Nanobody mutants against a DUF1311 domain-containing protein

The target was a DUF1311 domain-containing protein from Cyanobacteriota.

Target sequence: MKALLLMLLLPVMPAKAEQPDIKCPGNNTVEMRWCASKSLDESKAALEKKLSPETLKQWREATMEVCSAAYRPYLQGTIYPQLVVGCDDRLNRVLLKELKGLAE

Starting nanobody, numbered sequentially along the chain: EVQLVESGGGLVQPGGSLRLSCAASGFTIRFDYMSWVRQAPGKGLEWIGRINWYGFTLYNPSLESLVTISRDNSKNTLYLQMNSLRAEDTATYYCARSTGASIFGNVSGLDYWGQGTTVTVSS

Folding the sequences together gives this model.
Amino acid sequence: MKALLLMLLLPVMPAKAEQPDIKCPGNNTVEMRWCASKSLDESKAALEKKLSPETLKQWREATMEVCSAAYRPYLQGTIYPQLVVGCDDRLNRVLLKELKGLAE
Amino acid sequence: EVQLVESGGGLVQPGGSLRLSCAASGFTIRFDYMSWVRQAPGKGLEWIGRINWYGFTLYNPSLESLVTISRDNSKNTLYLQMNSLRAEDTATYYCARSTGASIFGNVSGLDYWGQGTTVTVSS
Repeated sequence: MKALLLMLLLPVMPAKAEQPDIKCPGNNTVEMRWCASKSLDESKAALEKKLSPETLKQWREATMEVCSAAYRPYLQGTIYPQLVVGCDDRLNRVLLKELKGLAE
Repeated sequence: EVQLVESGGGLVQPGGSLRLSCAASGFTIRFDYMSWVRQAPGKGLEWIGRINWYGFTLYNPSLESLVTISRDNSKNTLYLQMNSLRAEDTATYYCARSTGASIFGNVSGLDYWGQGTTVTVSS
């Protein structure tokens, strides 16, 4: 019911029409945060294609705990968001490499 | 079943502030991207921003100075704080969930939406 109503209300905007053209890895904190988030979105999407929802949930819970603990000393700093997002993204990419096997 | 219920809308004067809430049930918001989107009367959808499971927020650059997204995981509730409201901020405000990757500024990939709460900014 709600999904049908939303579909009638959506003039779907094309991707990226409103966003500034950011060249990664970025030259300032704002650009670096956008780039880190984009990289994480990509690795998360790739894992979703390879893992069951239950296994992916367990992986994300574990990596969230590990990455939060690893970067706790930086919790009050402005760099903390990039550090934990980067940690999560790097762990995802290590797992993706294991799931690919030798065909890199 | 997954439900998102927005509240806190109403009439506010220009320059005022308002905090919207989105109560989630049927899933834990802690592990998902959660987004706010708005639609002004007669206009298309405008993405406001999102928060991830680390609490990392990204905003629409045109709205970044006006809005703050936060959450309370213990209450399973998402918030939108709006300040210095203007007549053009009159809209229906929706919270939405994504369990898949989504592209910044893009509303595709938001799989569950609330019914919305209406904010009217008028003298």

All structures and effects on binding were computed, and none was measured in an experiment.

The first mutant combined Phe31→Asp, Trp53→Tyr, Leu58→Ile and Phe104→Val, and computed binding went up sharply. In CDR1, position 31 traded packing against target Glu61 and Met64 for a salt bridge to Lys57, despite the nearby negative charge of Glu61. In CDR2, Tyr53 lay against target Arg60 and Met64, giving up the tryptophan's hydrogen bond to Asp88, while position 58 moved from target Ser37 to Trp34. In CDR3, Val104 kept target Trp34 and Lys38 and added a backbone hydrogen bond to Asp41. Charge pairing and smaller side chains may both have helped. This mutant became the baseline.

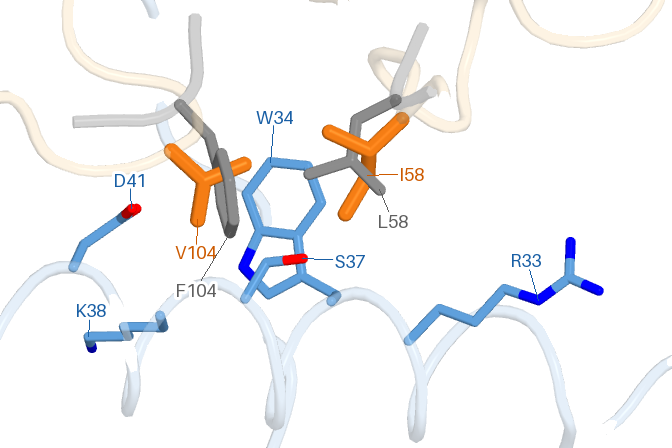
Phe104→Val and Leu58→Ile near target Trp34, Lys38 and Asp41, with old side chains gray, new ones orange and target residues blue. These views use one predicted model apiece and draw its polar contacts as dashes; the text counts only contacts that most of the models share.

With Asp31→His, Tyr53→Phe, Ala101→Gly and Val107→Ile, computed binding went down. His31 lost the salt bridge to target Lys57, Phe53 kept target Met64 but left Arg60, and Gly101 lacked the alanine's contact with target Ala45. Position 107 stayed peripheral. Removing an acid and a hydroxyl beside two basic target residues was a plausible cost, and the baseline was kept.

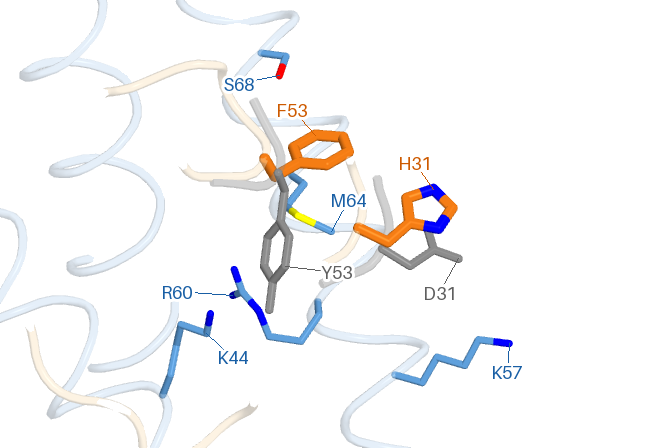
Tyr53→Phe and Asp31→His beside target Lys57, Arg60 and Met64.

Ile58→Leu, Gly100→Lys, Ile103→Thr and Val104→Phe together lowered computed binding. Phe104 retained target Trp34 but lost Lys38, and its backbone hydrogen bond switched from Asp41 to Gln19. Thr103 gave up packing against target Asp41, and Lys100 only grazed target Glu48. New contacts from Leu58 to target Arg33 and from Ala101 to target Asp41 apparently did not compensate, and the mutations were dropped.

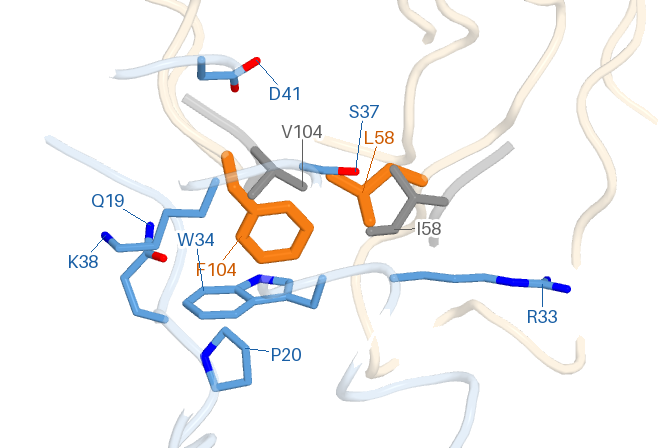
Val104→Phe and Ile58→Leu with target Gln19, Arg33, Trp34 and Asp41.

The next mutant carried Tyr33→Ala, Arg50→Lys, Phe56→Leu and Ser102→Arg, and computed binding fell steeply. The nanobody shifted on the target. Phe56 had covered target Tyr80, Pro81 and Val84, whereas leucine reached only Pro81, suggesting that this hydrophobic patch suited a broad ring. Lys50 preserved the salt bridge to target Asp41, while Ala33 and Arg102 made little or no contact. The baseline stood.

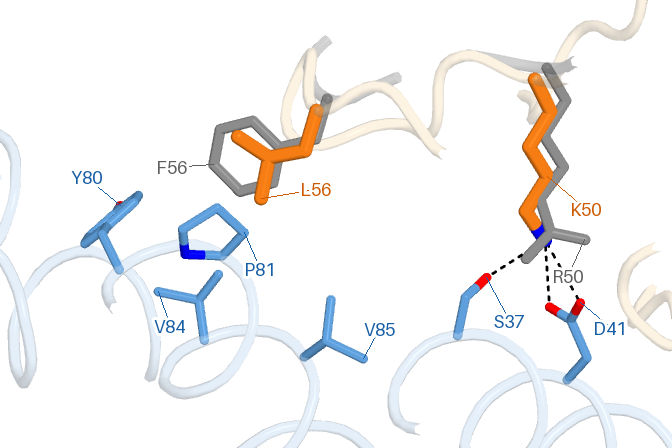
Phe56→Leu and Arg50→Lys with target Asp41, Tyr80, Pro81 and Val84.

Tyr53→Asp, Ile58→Trp, Val104→Phe and Gly105→Tyr sent computed binding far down. Asp53 formed a salt bridge with target Arg60, Trp58 left target Trp34 for Arg33, Ser37 and Val85, and Tyr105 settled against target Gln19, Pro20 and Trp34. Phe104 again lost target Lys38. With so much gained, the contacts did not readily explain the drop. None of these mutations was kept.

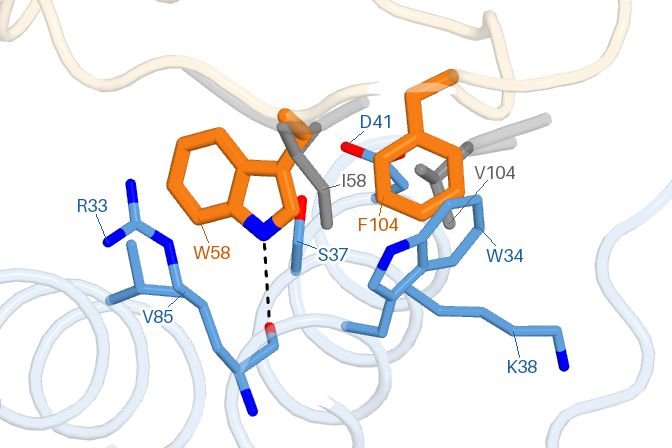
Val104→Phe and Ile58→Trp among target Arg33, Trp34, Ser37 and Val85.

After Asp31→Glu, Tyr53→His, Ile58→Leu and Gly105→Asp, predicted binding was much lower. Glu31 paired with target Lys57 as aspartate had, and Leu58 added target Arg33. His53 exchanged packing against target Arg60 for a hydrogen bond to Asp88. Asp105 pressed a charge against target Gln19 and Trp34, possibly at a cost in shed water, and Ala101 lost its backbone hydrogen bond to target Glu48. The baseline was unchanged.

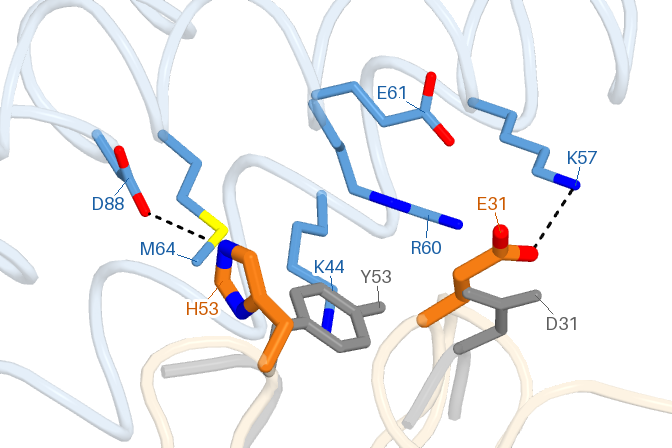
Tyr53→His and Asp31→Glu near target Lys57, Arg60, Glu61 and Asp88.

For Tyr33→Arg, Tyr54→Lys, Phe56→Lys and Gly100→Asn, computed binding went down heavily. The mutant could not be placed reliably and was set aside. In the baseline, Tyr54 lay against target Met64 and Val84 and hydrogen-bonded to Asp88, while Phe56 covered the neighbouring hydrophobic patch. Flexible, charged lysines were probably poor substitutes for these rings.

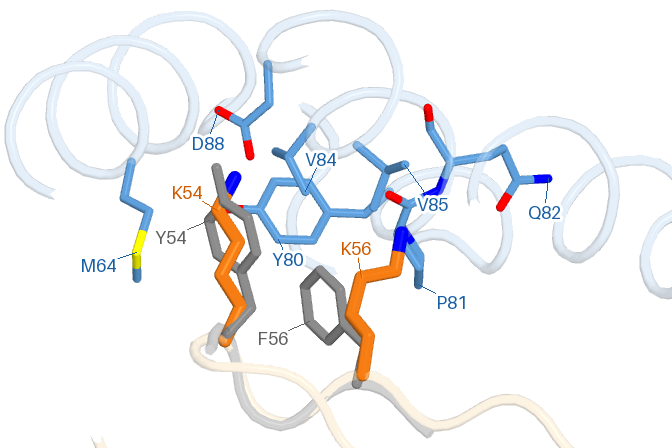
Tyr54→Lys and Phe56→Lys overlaid on the baseline pose, with target Met64, Tyr80, Val84 and Asp88.

With Asp32→Tyr, Asn52→Glu, Gly100→Leu and Ile103→Thr, computed binding went up. Asn52 had only brushed target Val85, but the longer, acidic Glu52 formed a salt bridge with target Arg33 and a hydrogen bond to Ser37. Leu100 rested against target Glu48, which glycine had scarcely reached. Tyr32 made no lasting contact, and Thr103 loosened its hold on target Asp41. Elsewhere, binder Tyr33 hydrogen-bonded to target Lys44 and the backbone of binder Leu45 to that of target Glu18, while Ala101 lost target Ala45 and Glu48. Positions 52 and 100 were plausible contributors, though neither was changed alone. All four mutations entered the new baseline.

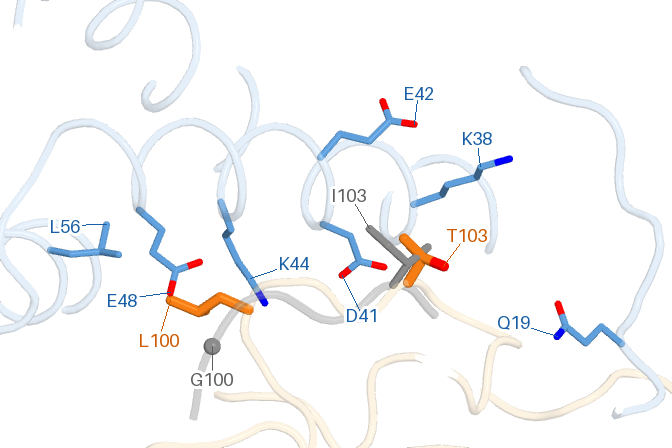
Gly100→Leu and Ile103→Thr beside target Asp41, Lys44 and Glu48.

On this baseline, Leu100→Gly, Thr103→Ile, Val104→Phe and Asn106→Asp brought computed binding sharply down. Gly100 lost target Glu48, Phe104 lost the backbone hydrogen bond to target Asp41, and Asp106 no longer hydrogen-bonded to target Gln19. The nanobody also moved, separating Tyr33 from target Lys44 and breaking the salt bridge from Glu52 to target Arg33. CDR3 thus seemed to help position the other loops. The mutant was discarded.

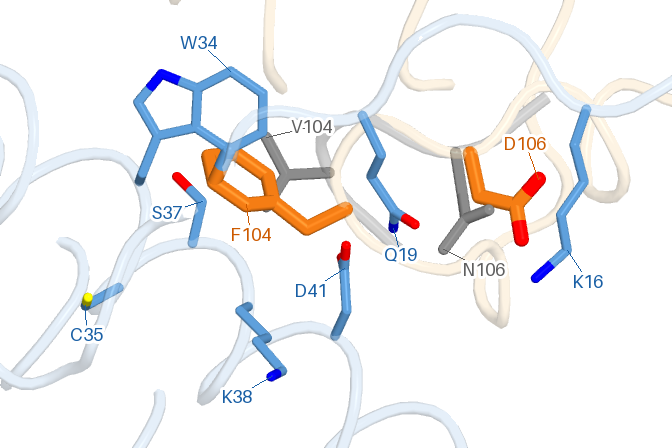
Val104→Phe and Asn106→Asp with target Gln19, Trp34, Lys38 and Asp41.

Asp31→His, Glu52→Asp, Leu100→Gly and Val107→Ile produced a large fall in computed binding. No dependable arrangement of the complex emerged. In the baseline, which was retained, Asp31 paired with both target Lys57 and Arg60, and Val107 touched target Ala17. Histidine removed that negative charge, and the shorter Asp52 may have struggled to reach target Arg33.

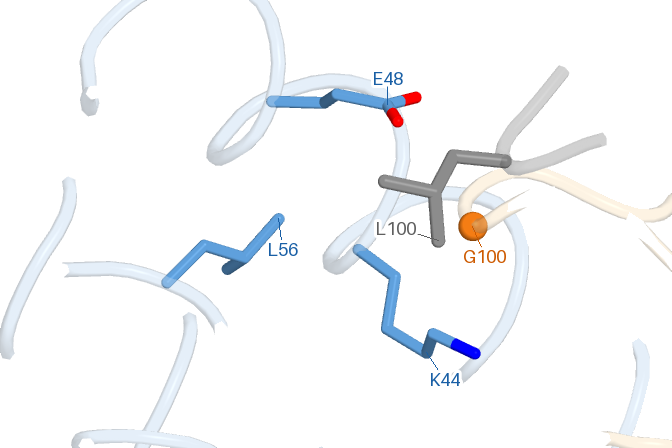
Leu100→Gly near target Lys44, Glu48 and Leu56.

When Asp31→Trp, Tyr53→Trp, Ile58→Leu and Val104→Phe were combined, computed binding dropped far below the baseline. Trp31 contacted target Glu61 and Met64 in place of the salt bridges. Trp53 lost target Lys44, Leu58 left target Trp34 and only skimmed Arg33, and Phe104 kept only target Trp34. The larger rings may have forced the accompanying shift in the nanobody's position. Nothing was carried forward.

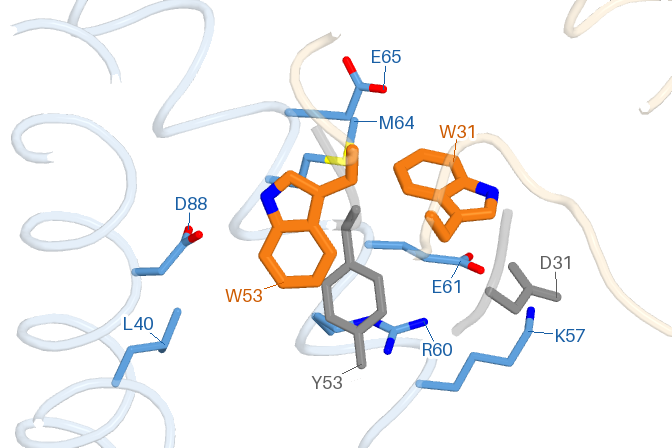
Tyr53→Trp and Asp31→Trp with target Lys57, Arg60, Glu61 and Met64.

A mutant with Glu52→His, Phe56→Leu, Ile58→Trp and Leu100→Asn had much weaker computed binding. Its placement was uncertain, and it was not adopted. It lacked the acid that paired with target Arg33 and the ring that covered target Tyr80, Pro81 and Val84, and it added bulk where Ile58 had fitted against target Arg33 and Trp34. Any of these could have mattered.

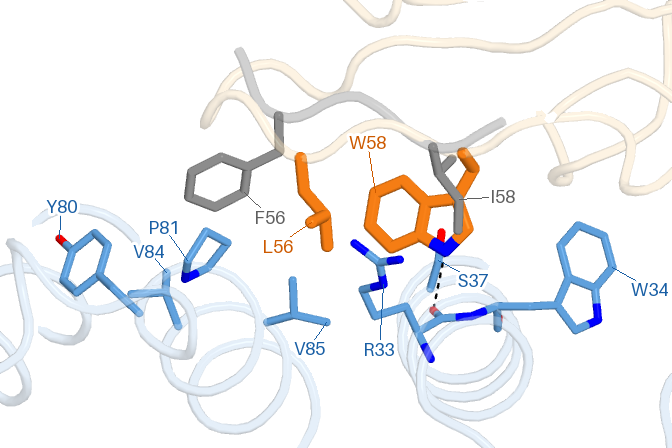
Phe56→Leu and Ile58→Trp near target Arg33, Trp34, Tyr80 and Val84.

Arg50→His, Tyr53→Asn, Tyr59→Ile and Asn106→Met drove computed binding steeply down. With no trustworthy model of the complex, only the old contacts offered clues. Histidine was unlikely to reproduce the salt bridge to target Asp41, Asn53 was probably too small to span target Lys44, Arg60 and Met64, and Met106 had no side-chain amide to offer target Gln19. The baseline remained.

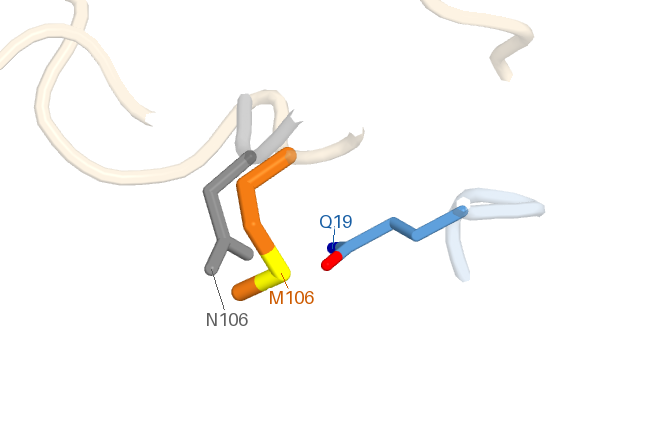
Asn106→Met superimposed on the baseline pose beside target Gln19.

With Asp31→Ala, Thr57→Asp, Ile58→Val and Val104→Ile, computed binding went down by a wide margin. Asp57, Val58 and Ile104 all preserved their predecessors' contacts, but Ala31 lost target Lys57 and Arg60. Elsewhere, Glu52 lost its salt bridge to target Arg33, and packing was lost between Tyr33 and target Lys44 and between Phe56 and target Val84. The missing charge pairs were a likely cause, and the mutations were dropped.

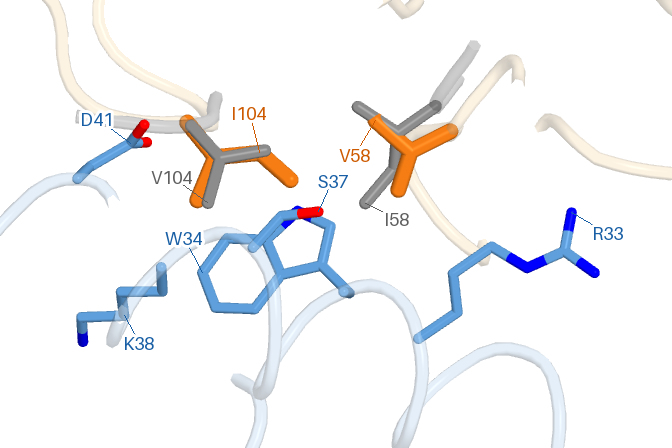
Val104→Ile and Ile58→Val with target Arg33, Trp34, Lys38 and Asp41.

Combining Arg50→Leu, Ile58→Leu, Thr103→Ile and Asn106→Leu greatly reduced computed binding. The mutant found no well-defined position on the target. Leucine side chains could supply neither the salt bridge from position 50 to target Asp41 nor a hydrogen bond from position 106 to target Gln19, which suggested that these sites wanted polar partners. The baseline was kept.

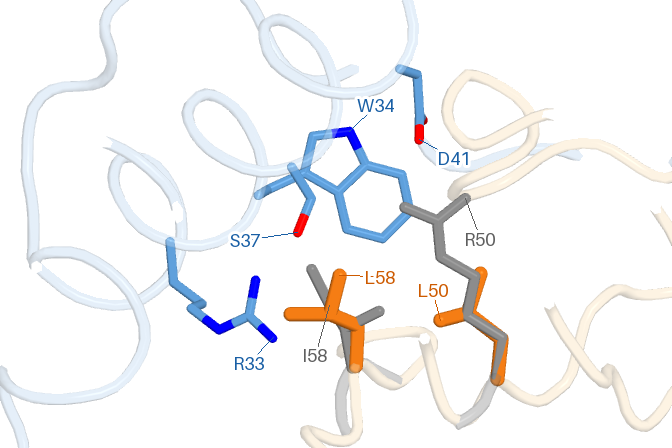
Ile58→Leu and Arg50→Leu laid over the baseline pose, with target Arg33, Trp34 and Asp41.

After Asp31→His, Tyr53→Trp, Ser102→Gly and Val104→Phe, computed binding was far lower. The new contacts could not be assigned reliably. Ser102 had hardly touched the target, so the likelier causes were the loss of the acid facing target Lys57 and Arg60 and the added bulk at binder positions 53 and 104. This mutant was set aside.

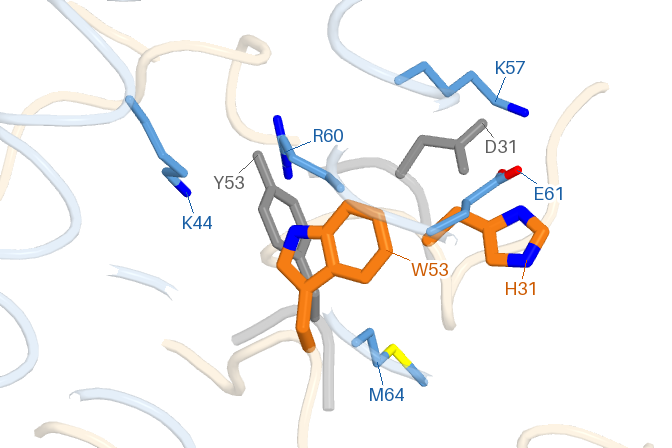
Tyr53→Trp and Asp31→His beside target Lys44, Lys57, Arg60 and Met64.

Tyr53→Asp, Phe56→Lys, Ser102→Asn and Val104→Met took computed binding down sharply. No convincing bound position was found. Charged side chains replaced rings that had rested on target Met64 and around Pro81, probably a poor match for those nonpolar surfaces, and a longer side chain replaced the compact valine beside target Trp34. The baseline stayed as it was.

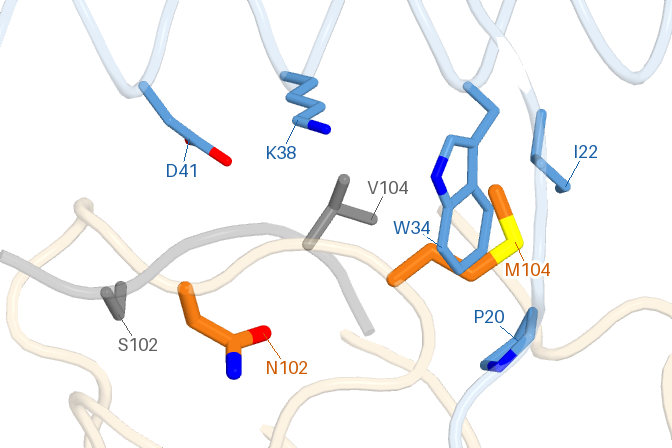
Val104→Met and Ser102→Asn overlaid on the baseline pose near target Trp34, Lys38 and Asp41.

The best design overall was the eighth mutant, which carried Phe31→Asp, Asp32→Tyr, Asn52→Glu, Trp53→Tyr, Leu58→Ile, Gly100→Leu, Ile103→Thr and Phe104→Val. Its computed binding was far above that of the starting nanobody, and its interface was predicted with confidence.

Final sequence: EVQLVESGGGLVQPGGSLRLSCAASGFTIRDYYMSWVRQAPGKGLEWIGRIEYYGFTIYNPSLESLVTISRDNSKNTLYLQMNSLRAEDTATYYCARSTLASTVGNVSGLDYWGQGTTVTVSS

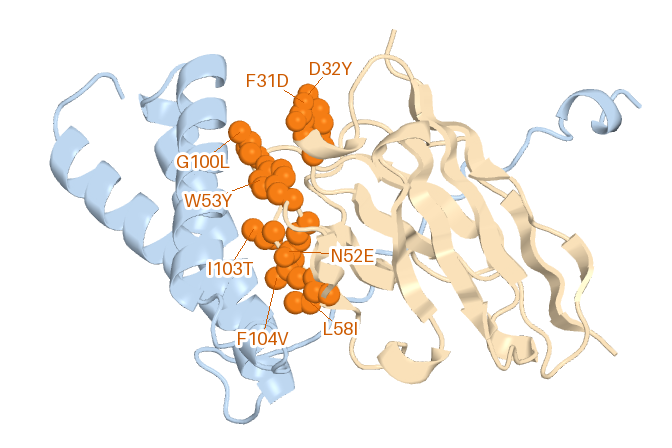
The final complex, with the target pale blue, the binder pale orange and side chains that differ from the start as orange spheres.

The predictions favored a binder that matched the charges along the target's helices: Asp31 facing target Lys57 and Arg60, Arg50 facing target Asp41, and Glu52 facing target Arg33. They also favored aromatic side chains in CDR2, with Tyr53 and Tyr54 around target Met64 and Phe56 over target Tyr80, Pro81 and Val84. Target Trp34 was best served by the compact, branched Ile58 and Val104, alongside framework Trp47 and Pro61. Leu100 against target Glu48 and hydrogen bonds from Tyr33 and Asn106 to target Lys44 and Gln19 rounded out the interface. The predictions disfavored mutants that removed the charge pairs, replaced the CDR2 rings with small or charged residues, or put large aromatics at binder positions 58 and 104, even when new contacts appeared. Because mutations always came in groups, each preference remained an inference from combinations.